The target is an HPt domain-containing protein from the Terrabacteria group.

Target sequence: MGKYFDYKVAMSYLGGLDSLFRKVAGSFLEEYTDFDLKVKKALVEEEASAKDYMNSKLYALLHTLKGITLNLGFKQLYDELLPILASLKSGNYEKEKIASVLNTFDASFKELKEFIF

Starting nanobody binder, numbered sequentially along the chain: QVQLQESGGGLEQPGGSLRLSCATSGVIVSRYNMGWYRQAPGKQRELVATFLAIGLEGYADFVEGRFTISRDNAKNTVYLQMNGLRPEDTAVYYCHARPALGRDFGLPQYWGQGTQVTVSS

The two are predicted to dock like this:
């Protein structure tokens, strides 16, 4: 079992339905292939412009990701996103923590992919 | 205060149909993984169907295509259309809500009071 993906956690959110898990996982693996690039671009652009979080693409990307993590058993990724989203709401960019989230995202994506295939 | 109120249960013949409704207040159904569970006397509560906050649904294997879960965000209501009813479907059916989107700071899960479905030969 990998460190970043927990199937039992995913099952607790999906009512124990493997078929539903595979629908969610398949969609995620397809849609999130360039997520790192999107986050890095948004961080560079918005650090320079000091955007309010309501108009922040960075916030939207991370908030959307948080919304699917528990369905996929990404407990560590979920836990790391909470303080970053709170900091962004307060106008604080924590670049080192965002970089850590991207590393955790990559590991979670990889473990899920290996579990599916 | 969160309330989940089930309705639509009753007595049916094998092969018949029922539509269960779960009217909710105090939650926004589009932010929750909504579900229908059932419990027959002497048995553990088991999942029947779930409708994820992200808009995907799933069914337990015993449903065999007979039931359909749906969500109406405008009415803040979740439904279970039950067709091809069998005596084995006899149980109390519970609506369930688990936080999944938009709210993430330890909000509890919620259960309705249940509605009885009885399928008699």

None of these binders has been made or tested, so every structure and binding effect here is a computed prediction.

## Variant 1

What does Ile54→Tyr do in the binder's CDR2?

Result: It is predicted to be very harmful. Ile54 packs against target Val24, whereas the tyrosine variant has no reliable pose. The larger ring may not fit here.

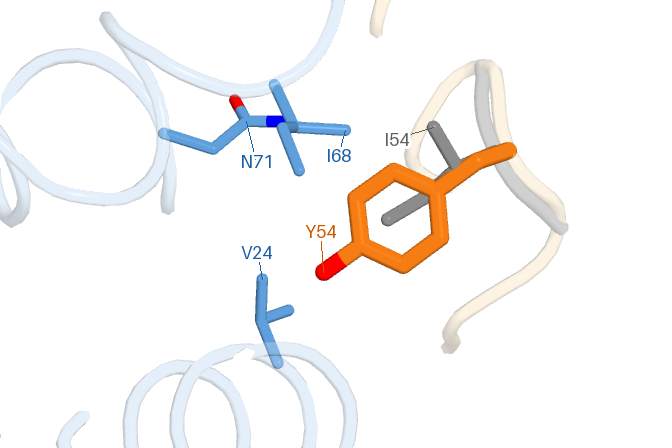
Ile54→Tyr overlaid on the earlier pose near target Val24, Ile68 and Asn71, with the old side chain gray, the new orange and target residues blue. In every panel, a dashed line is a polar contact in that particular model; the description keeps to bonds found in a majority of the models.

## Variant 2

How does the binder fare with Gly58→Glu + Asp104→Asn?

Result: A large predicted loss. Gly58 in CDR2 grazes target Leu17 and Leu20, and Asp104 in CDR3 makes a backbone hydrogen bond with target Tyr78. With both replaced, no dependable pose emerges, and this variant cannot separate their effects.

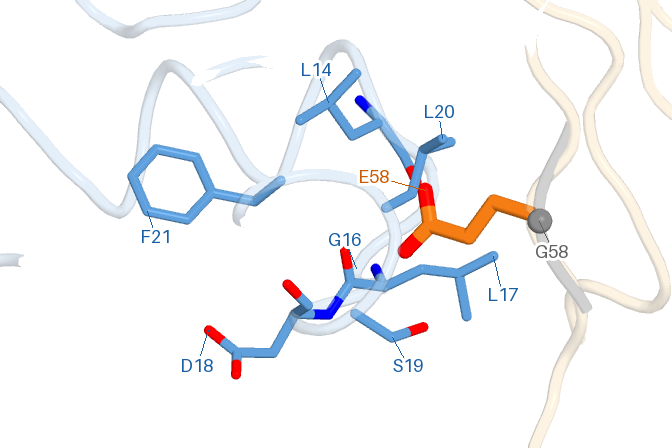
Gly58→Glu overlaid on the earlier pose near target Leu17 and Leu20.

## Variant 3

What about Asp104→Asn alone?

Result: It is predicted to be harmless. The bond to target Tyr78 gives way to faint contact with Tyr13 and Tyr78, so it appears dispensable. That implicates Glu58 in the previous loss, perhaps through placing a charge beside leucines. The starting design remains the running best.

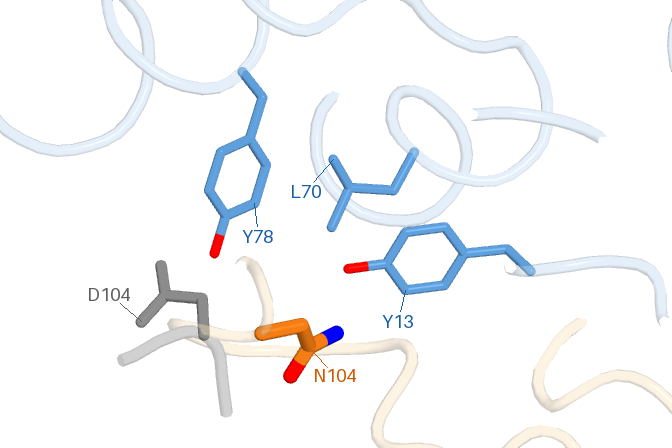
Asp104→Asn near target Tyr13 and Tyr78, with the old binder overlaid on the new pose.

## Variant 4

What follows from Arg98→Ile in CDR3?

Result: The variant is expected to be a stronger binder and becomes the running best. Arginine lies against target Ser12 and Tyr13, while isoleucine packs only on Tyr13. A compact hydrophobic side chain plausibly suits that ring better than a flexible, charged one.

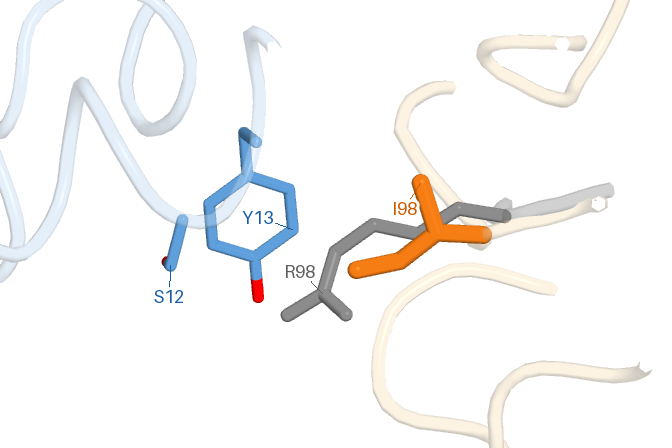
Arg98→Ile beside target Ser12 and Tyr13.

## Variant 5

How does Leu56→Phe in CDR2 compare with the running best?

Result: A predicted gain, carried forward alongside Ile98. Leucine only brushes target Leu20 and Val24 in the running best, but phenylalanine packs against Lys23, Val24 and Ser27. The broader ring probably covers more of this helix.

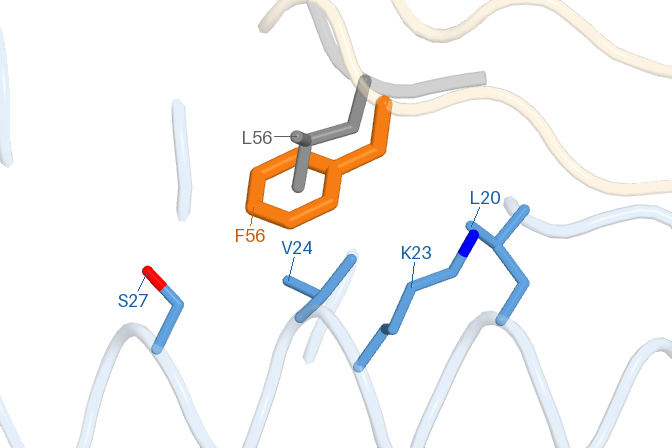
Leu56→Phe beside target Leu20, Lys23, Val24 and Ser27.

## Variant 6

What happens with Gly58→Phe?

Result: This is expected to be a much weaker binder. Instead of grazing target Leu17 and Leu20, position 58 now packs on Lys23, Val24 and Ser27, and the pose shifts. Binder Leu47 loses target Gly15 and Leu17, and binder Leu52 loses Leu14. New packing around the target's Leu17 and Leu20 apparently cannot compensate, suggesting that the original pose has no room for the ring.

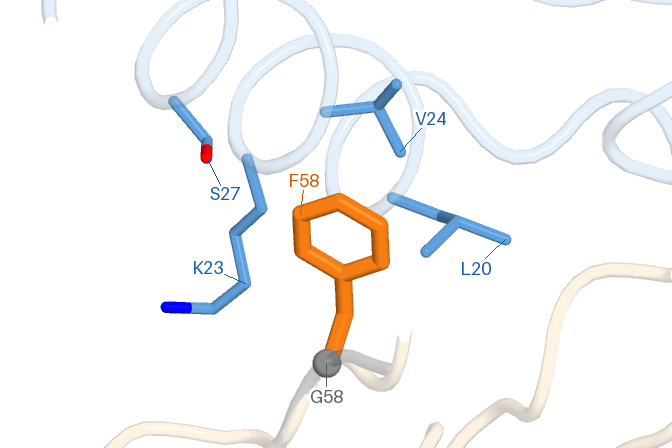
Gly58→Phe near target Lys23, Val24 and Ser27, with the old binder overlaid on the new pose.

## Variant 7

Does Arg103→Gln in CDR3 make a difference?

Result: Predicted binding is essentially unchanged, and the running best stands. Arginine sits near the like charge of target Lys89; glutamine removes that pairing and makes a backbone hydrogen bond with target Tyr78. Both changes look favorable, yet neither seems to matter much.

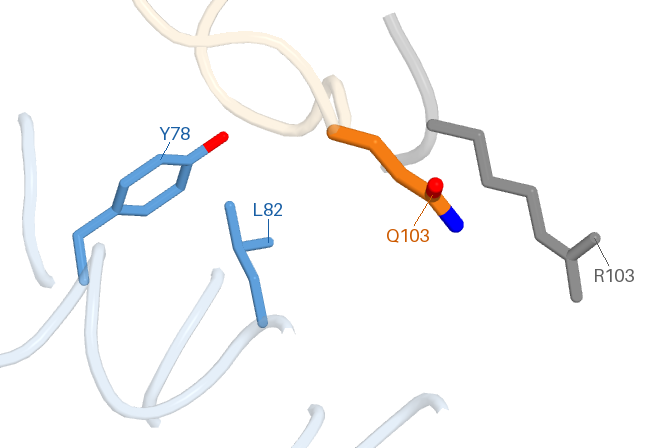
Arg103→Gln near target Tyr78 and Leu82, with the old binder overlaid on the new pose.

## Variant 8

What is the effect of Ile54→Val + Leu101→Ile?

Result: The pair is predicted to be very harmful. In CDR2, Ile54 lightly touches target Val24, Gly67 and Asn71, and valine keeps only the latter two. In CDR3, either residue at 101 packs on target Gly67. These small differences do not explain the loss, and neither substitution can be singled out.

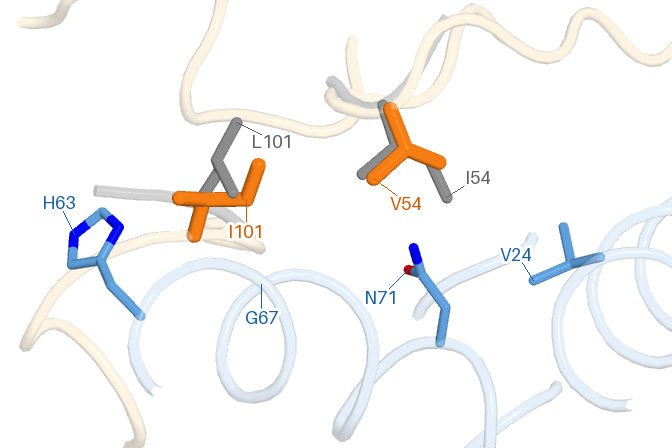
Ile54→Val + Leu101→Ile near target Val24, His63, Gly67 and Asn71.

## Variant 9

How does Ala100→Gly in CDR3 fare?

Result: There is no clear predicted gain or loss, so it is not kept. Alanine skims target Gly67, whereas glycine forms a backbone hydrogen bond with target Asn71, and binder Ile54 settles against Val24. Added flexibility may offset these contacts.

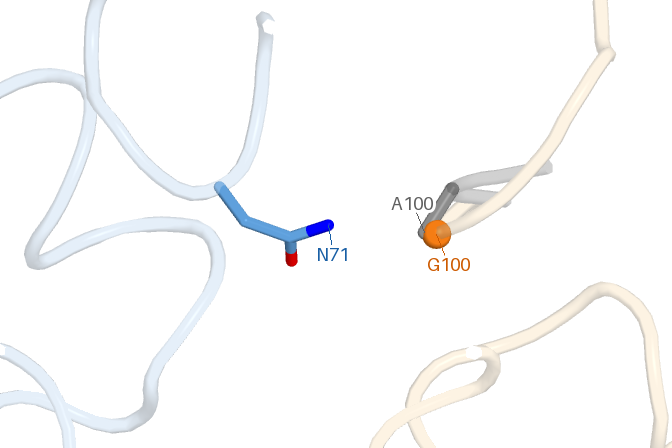
Ala100→Gly beside target Asn71.

## Variant 10

What comes of Pro99→Gly + Leu107→Pro, both in CDR3?

Result: Together they are predicted to be helpful, and both join the running best. Position 99 grazes target Tyr13 before and after. Leu107 has no stable contact, but Pro107 packs on Tyr13. Proline sits well against aromatic rings, and glycine may let the loop adjust, though neither is tested alone.

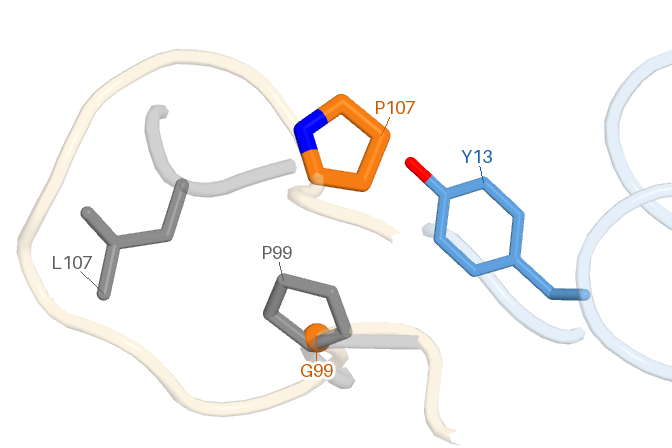
Pro99→Gly + Leu107→Pro near target Tyr13, with the old binder overlaid on the new pose.

## Variant 11

What does Gly58→Tyr do to this running best?

Result: It brings a large predicted loss. Tyrosine trades glycine's light touch on target Leu17 and Leu20 for packing on Lys23 and Val24, and the binder moves. Its Leu47 leaves target Gly15, and its Leu52 leaves Leu14 and Leu20. New contacts, including a salt bridge from binder Asp61 to target Lys23, do not rescue it. Crowding is again the likely cause.

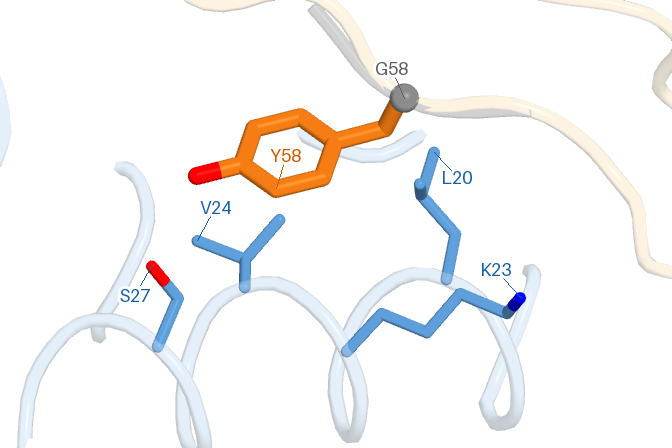
Gly58→Tyr near target Lys23 and Val24, with the old binder overlaid on the new pose.

## Variant 12

Does Asp104→Gly change anything?

Result: It is predicted to be harmless but is not adopted. In the current design, neither residue holds a lasting contact with the target, which fits the earlier tolerance of asparagine.

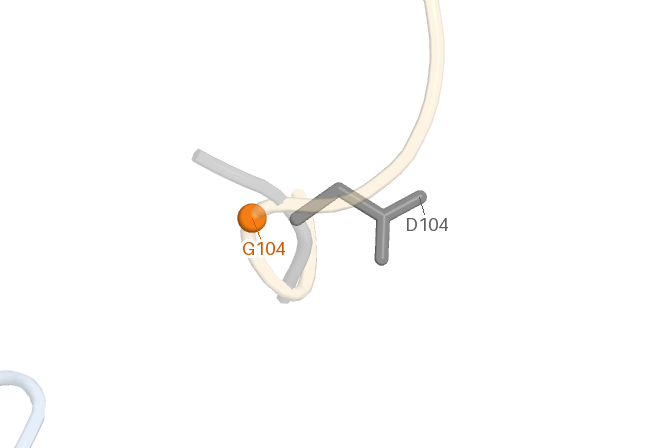
Asp104→Gly, with no target residue close enough to draw.

## Variant 13

How about Gly58→Asp?

Result: A far weaker binder is expected. Glycine's slight contact with target Leu17 and Leu20 gives way to no trustworthy pose at all. With acidic and aromatic replacements alike faring badly, this position probably needs glycine's small size or backbone freedom.

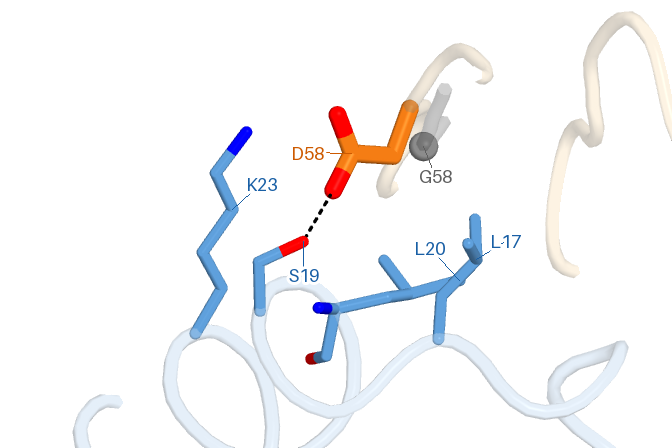
Gly58→Asp near target Leu17, Leu20 and Lys23.

## Variant 14

What is the outcome of Leu52→Phe + Pro107→Ser?

Result: The combination is predicted to be severely harmful. Leu52 in CDR2 packs on target Leu14 and Leu20, and Pro107 on Tyr13, but the variant finds no convincing pose. The ring may crowd the leucines, serine may give up useful packing, or both.

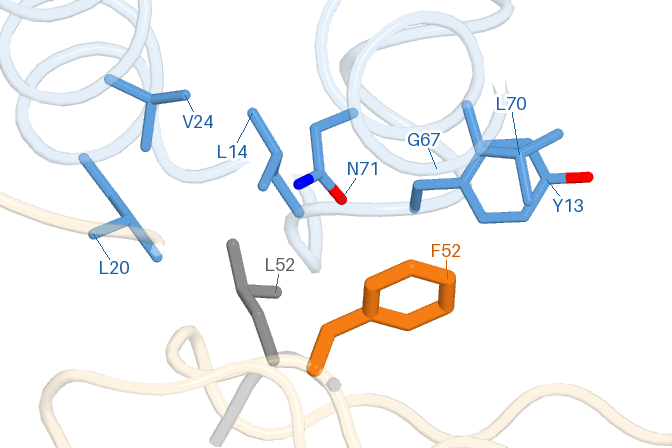
Leu52→Phe near target Leu14, Leu20 and Val24.

## Variant 15

What happens with Phe105→Gly in CDR3?

Result: The variant is expected to bind about as well as the running best, which stays. Phenylalanine has no consistent target contact and glycine only brushes target Lys75, so the ring seems to contribute little.

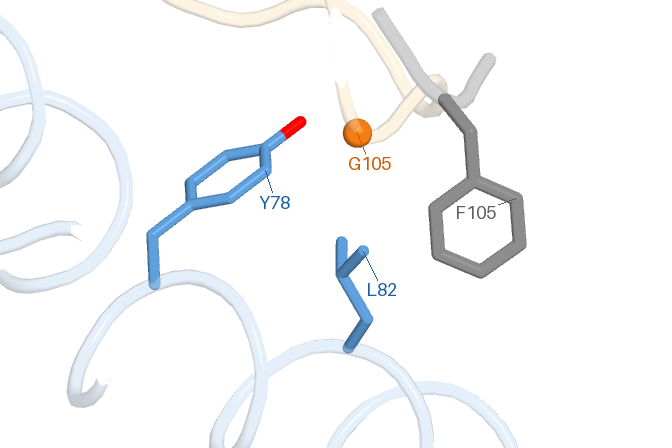
Phe105→Gly near target Tyr78 and Leu82.

## Variant 16

Does Phe56→Tyr alter the prediction?

Result: It is predicted to be neutral, and Phe56 stays. Tyrosine retains the packing on target Lys23 and Val24 and hydrogen-bonds to Ser27 instead of packing on it, while binder Pro107 loses its contact with Tyr13. The shared aromatic ring is probably what counts at 56.

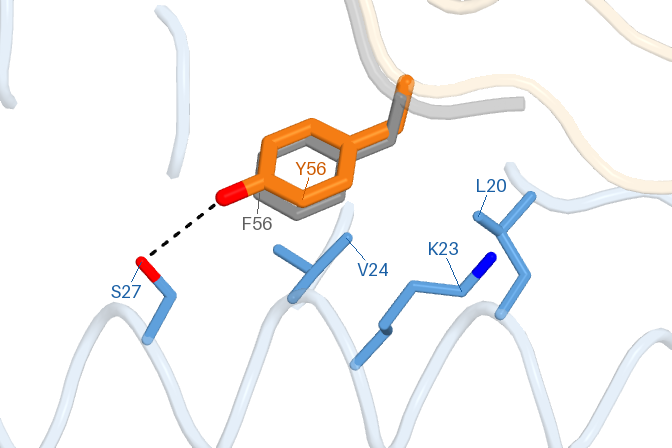
Phe56→Tyr beside target Lys23, Val24 and Ser27.

## Variant 17

How does Glu57→Ala + Ala100→Pro compare?

Result: The pair is predicted to be harmless, without displacing the running best. Position 57 in CDR2 keeps its hydrogen bond to target Lys23, as a backbone bond need not depend on the side chain. Position 100 goes from no persistent contact to grazing target Tyr13 and Tyr78.

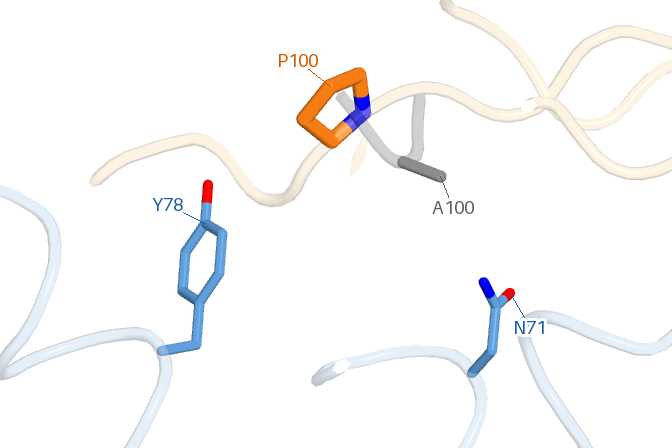
Ala100→Pro near target Asn71 and Tyr78.

## Variant 18

What follows from Arg103→Ala + Phe105→Gly?

Result: No real change in binding is predicted, and neither is kept. Neither original residue contacts the target steadily here; Ala103 just reaches target Leu82, and Gly105 stays clear. This stretch of CDR3 appears peripheral.

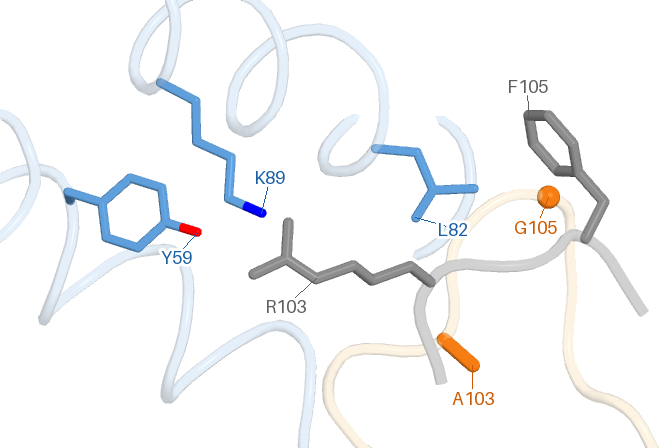
Arg103→Ala + Phe105→Gly near target Tyr59, Leu82 and Lys89.

## Variant 19

What does Asn33→Met do in CDR1?

Result: The predicted loss is large. Asparagine hydrogen-bonds to target Asn71 and the backbone of target Tyr13. Methionine's side chain cannot replace these bonds and packs on target Leu70 instead. The pose shifts, costing binder Leu52 its contact with Leu14 and binder Glu57 its bond to Lys23, despite new packing by Leu52 and Ala53. Asn33 probably anchors the binder's orientation.

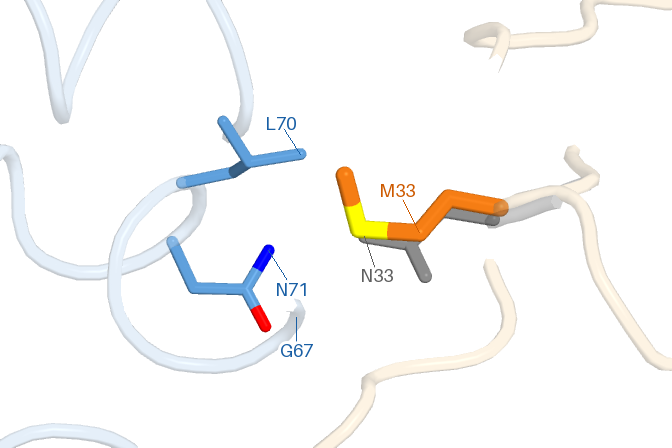
Asn33→Met near target Gly67, Leu70 and Asn71, with the old binder overlaid on the new pose.

## What this target wants

The best design overall is variant 10, carrying Leu56→Phe + Arg98→Ile + Pro99→Gly + Leu107→Pro. It is expected to be a much stronger binder than the start, and its interface is modelled with confidence.

Final sequence: QVQLQESGGGLEQPGGSLRLSCATSGVIVSRYNMGWYRQAPGKQRELVATFLAIGFEGYADFVEGRFTISRDNAKNTVYLQMNGLRPEDTAVYYCHAIGALGRDFGPPQYWGQGTQVTVSS

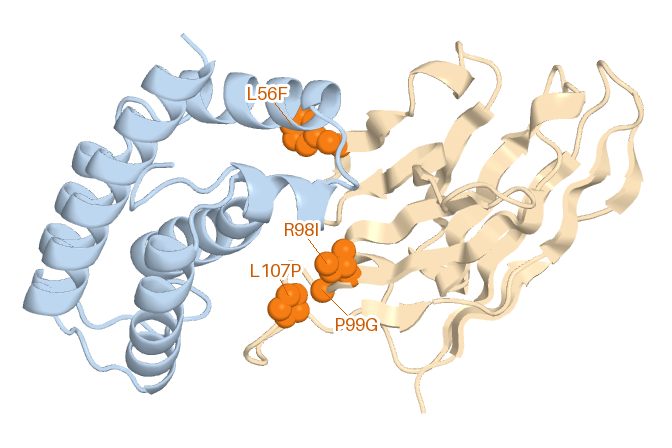
The final complex, with the target pale blue, the binder pale orange and side chains that differ from the start as orange spheres.

The predictions favor hydrophobic packing around a polar anchor. In the binder, Asn33 supplies hydrogen bonds to target Tyr13 and Asn71. An aromatic ring at 56, phenylalanine or tyrosine, covers target Lys23, Val24 and Ser27. Compact nonpolar Ile98 and Pro107 meet target Tyr13, the proline having been introduced together with Gly99. Framework Leu47 rests on target Gly15 and Leu17, and Leu52 on Leu14 and Leu20, although neither leucine is varied alone. Position 57 bonds to target Lys23 through its backbone, while positions 100 and 103 to 105 tolerate the changes tried.

The predictions disfavor acidic or aromatic replacements for Gly58, tyrosine at 54 and methionine at 33. They also disfavor Ile54→Val + Leu101→Ile and Leu52→Phe + Pro107→Ser as pairs. In these models, new contacts do not make up for dislodging the binder from the target's Leu14 to Leu20 patch.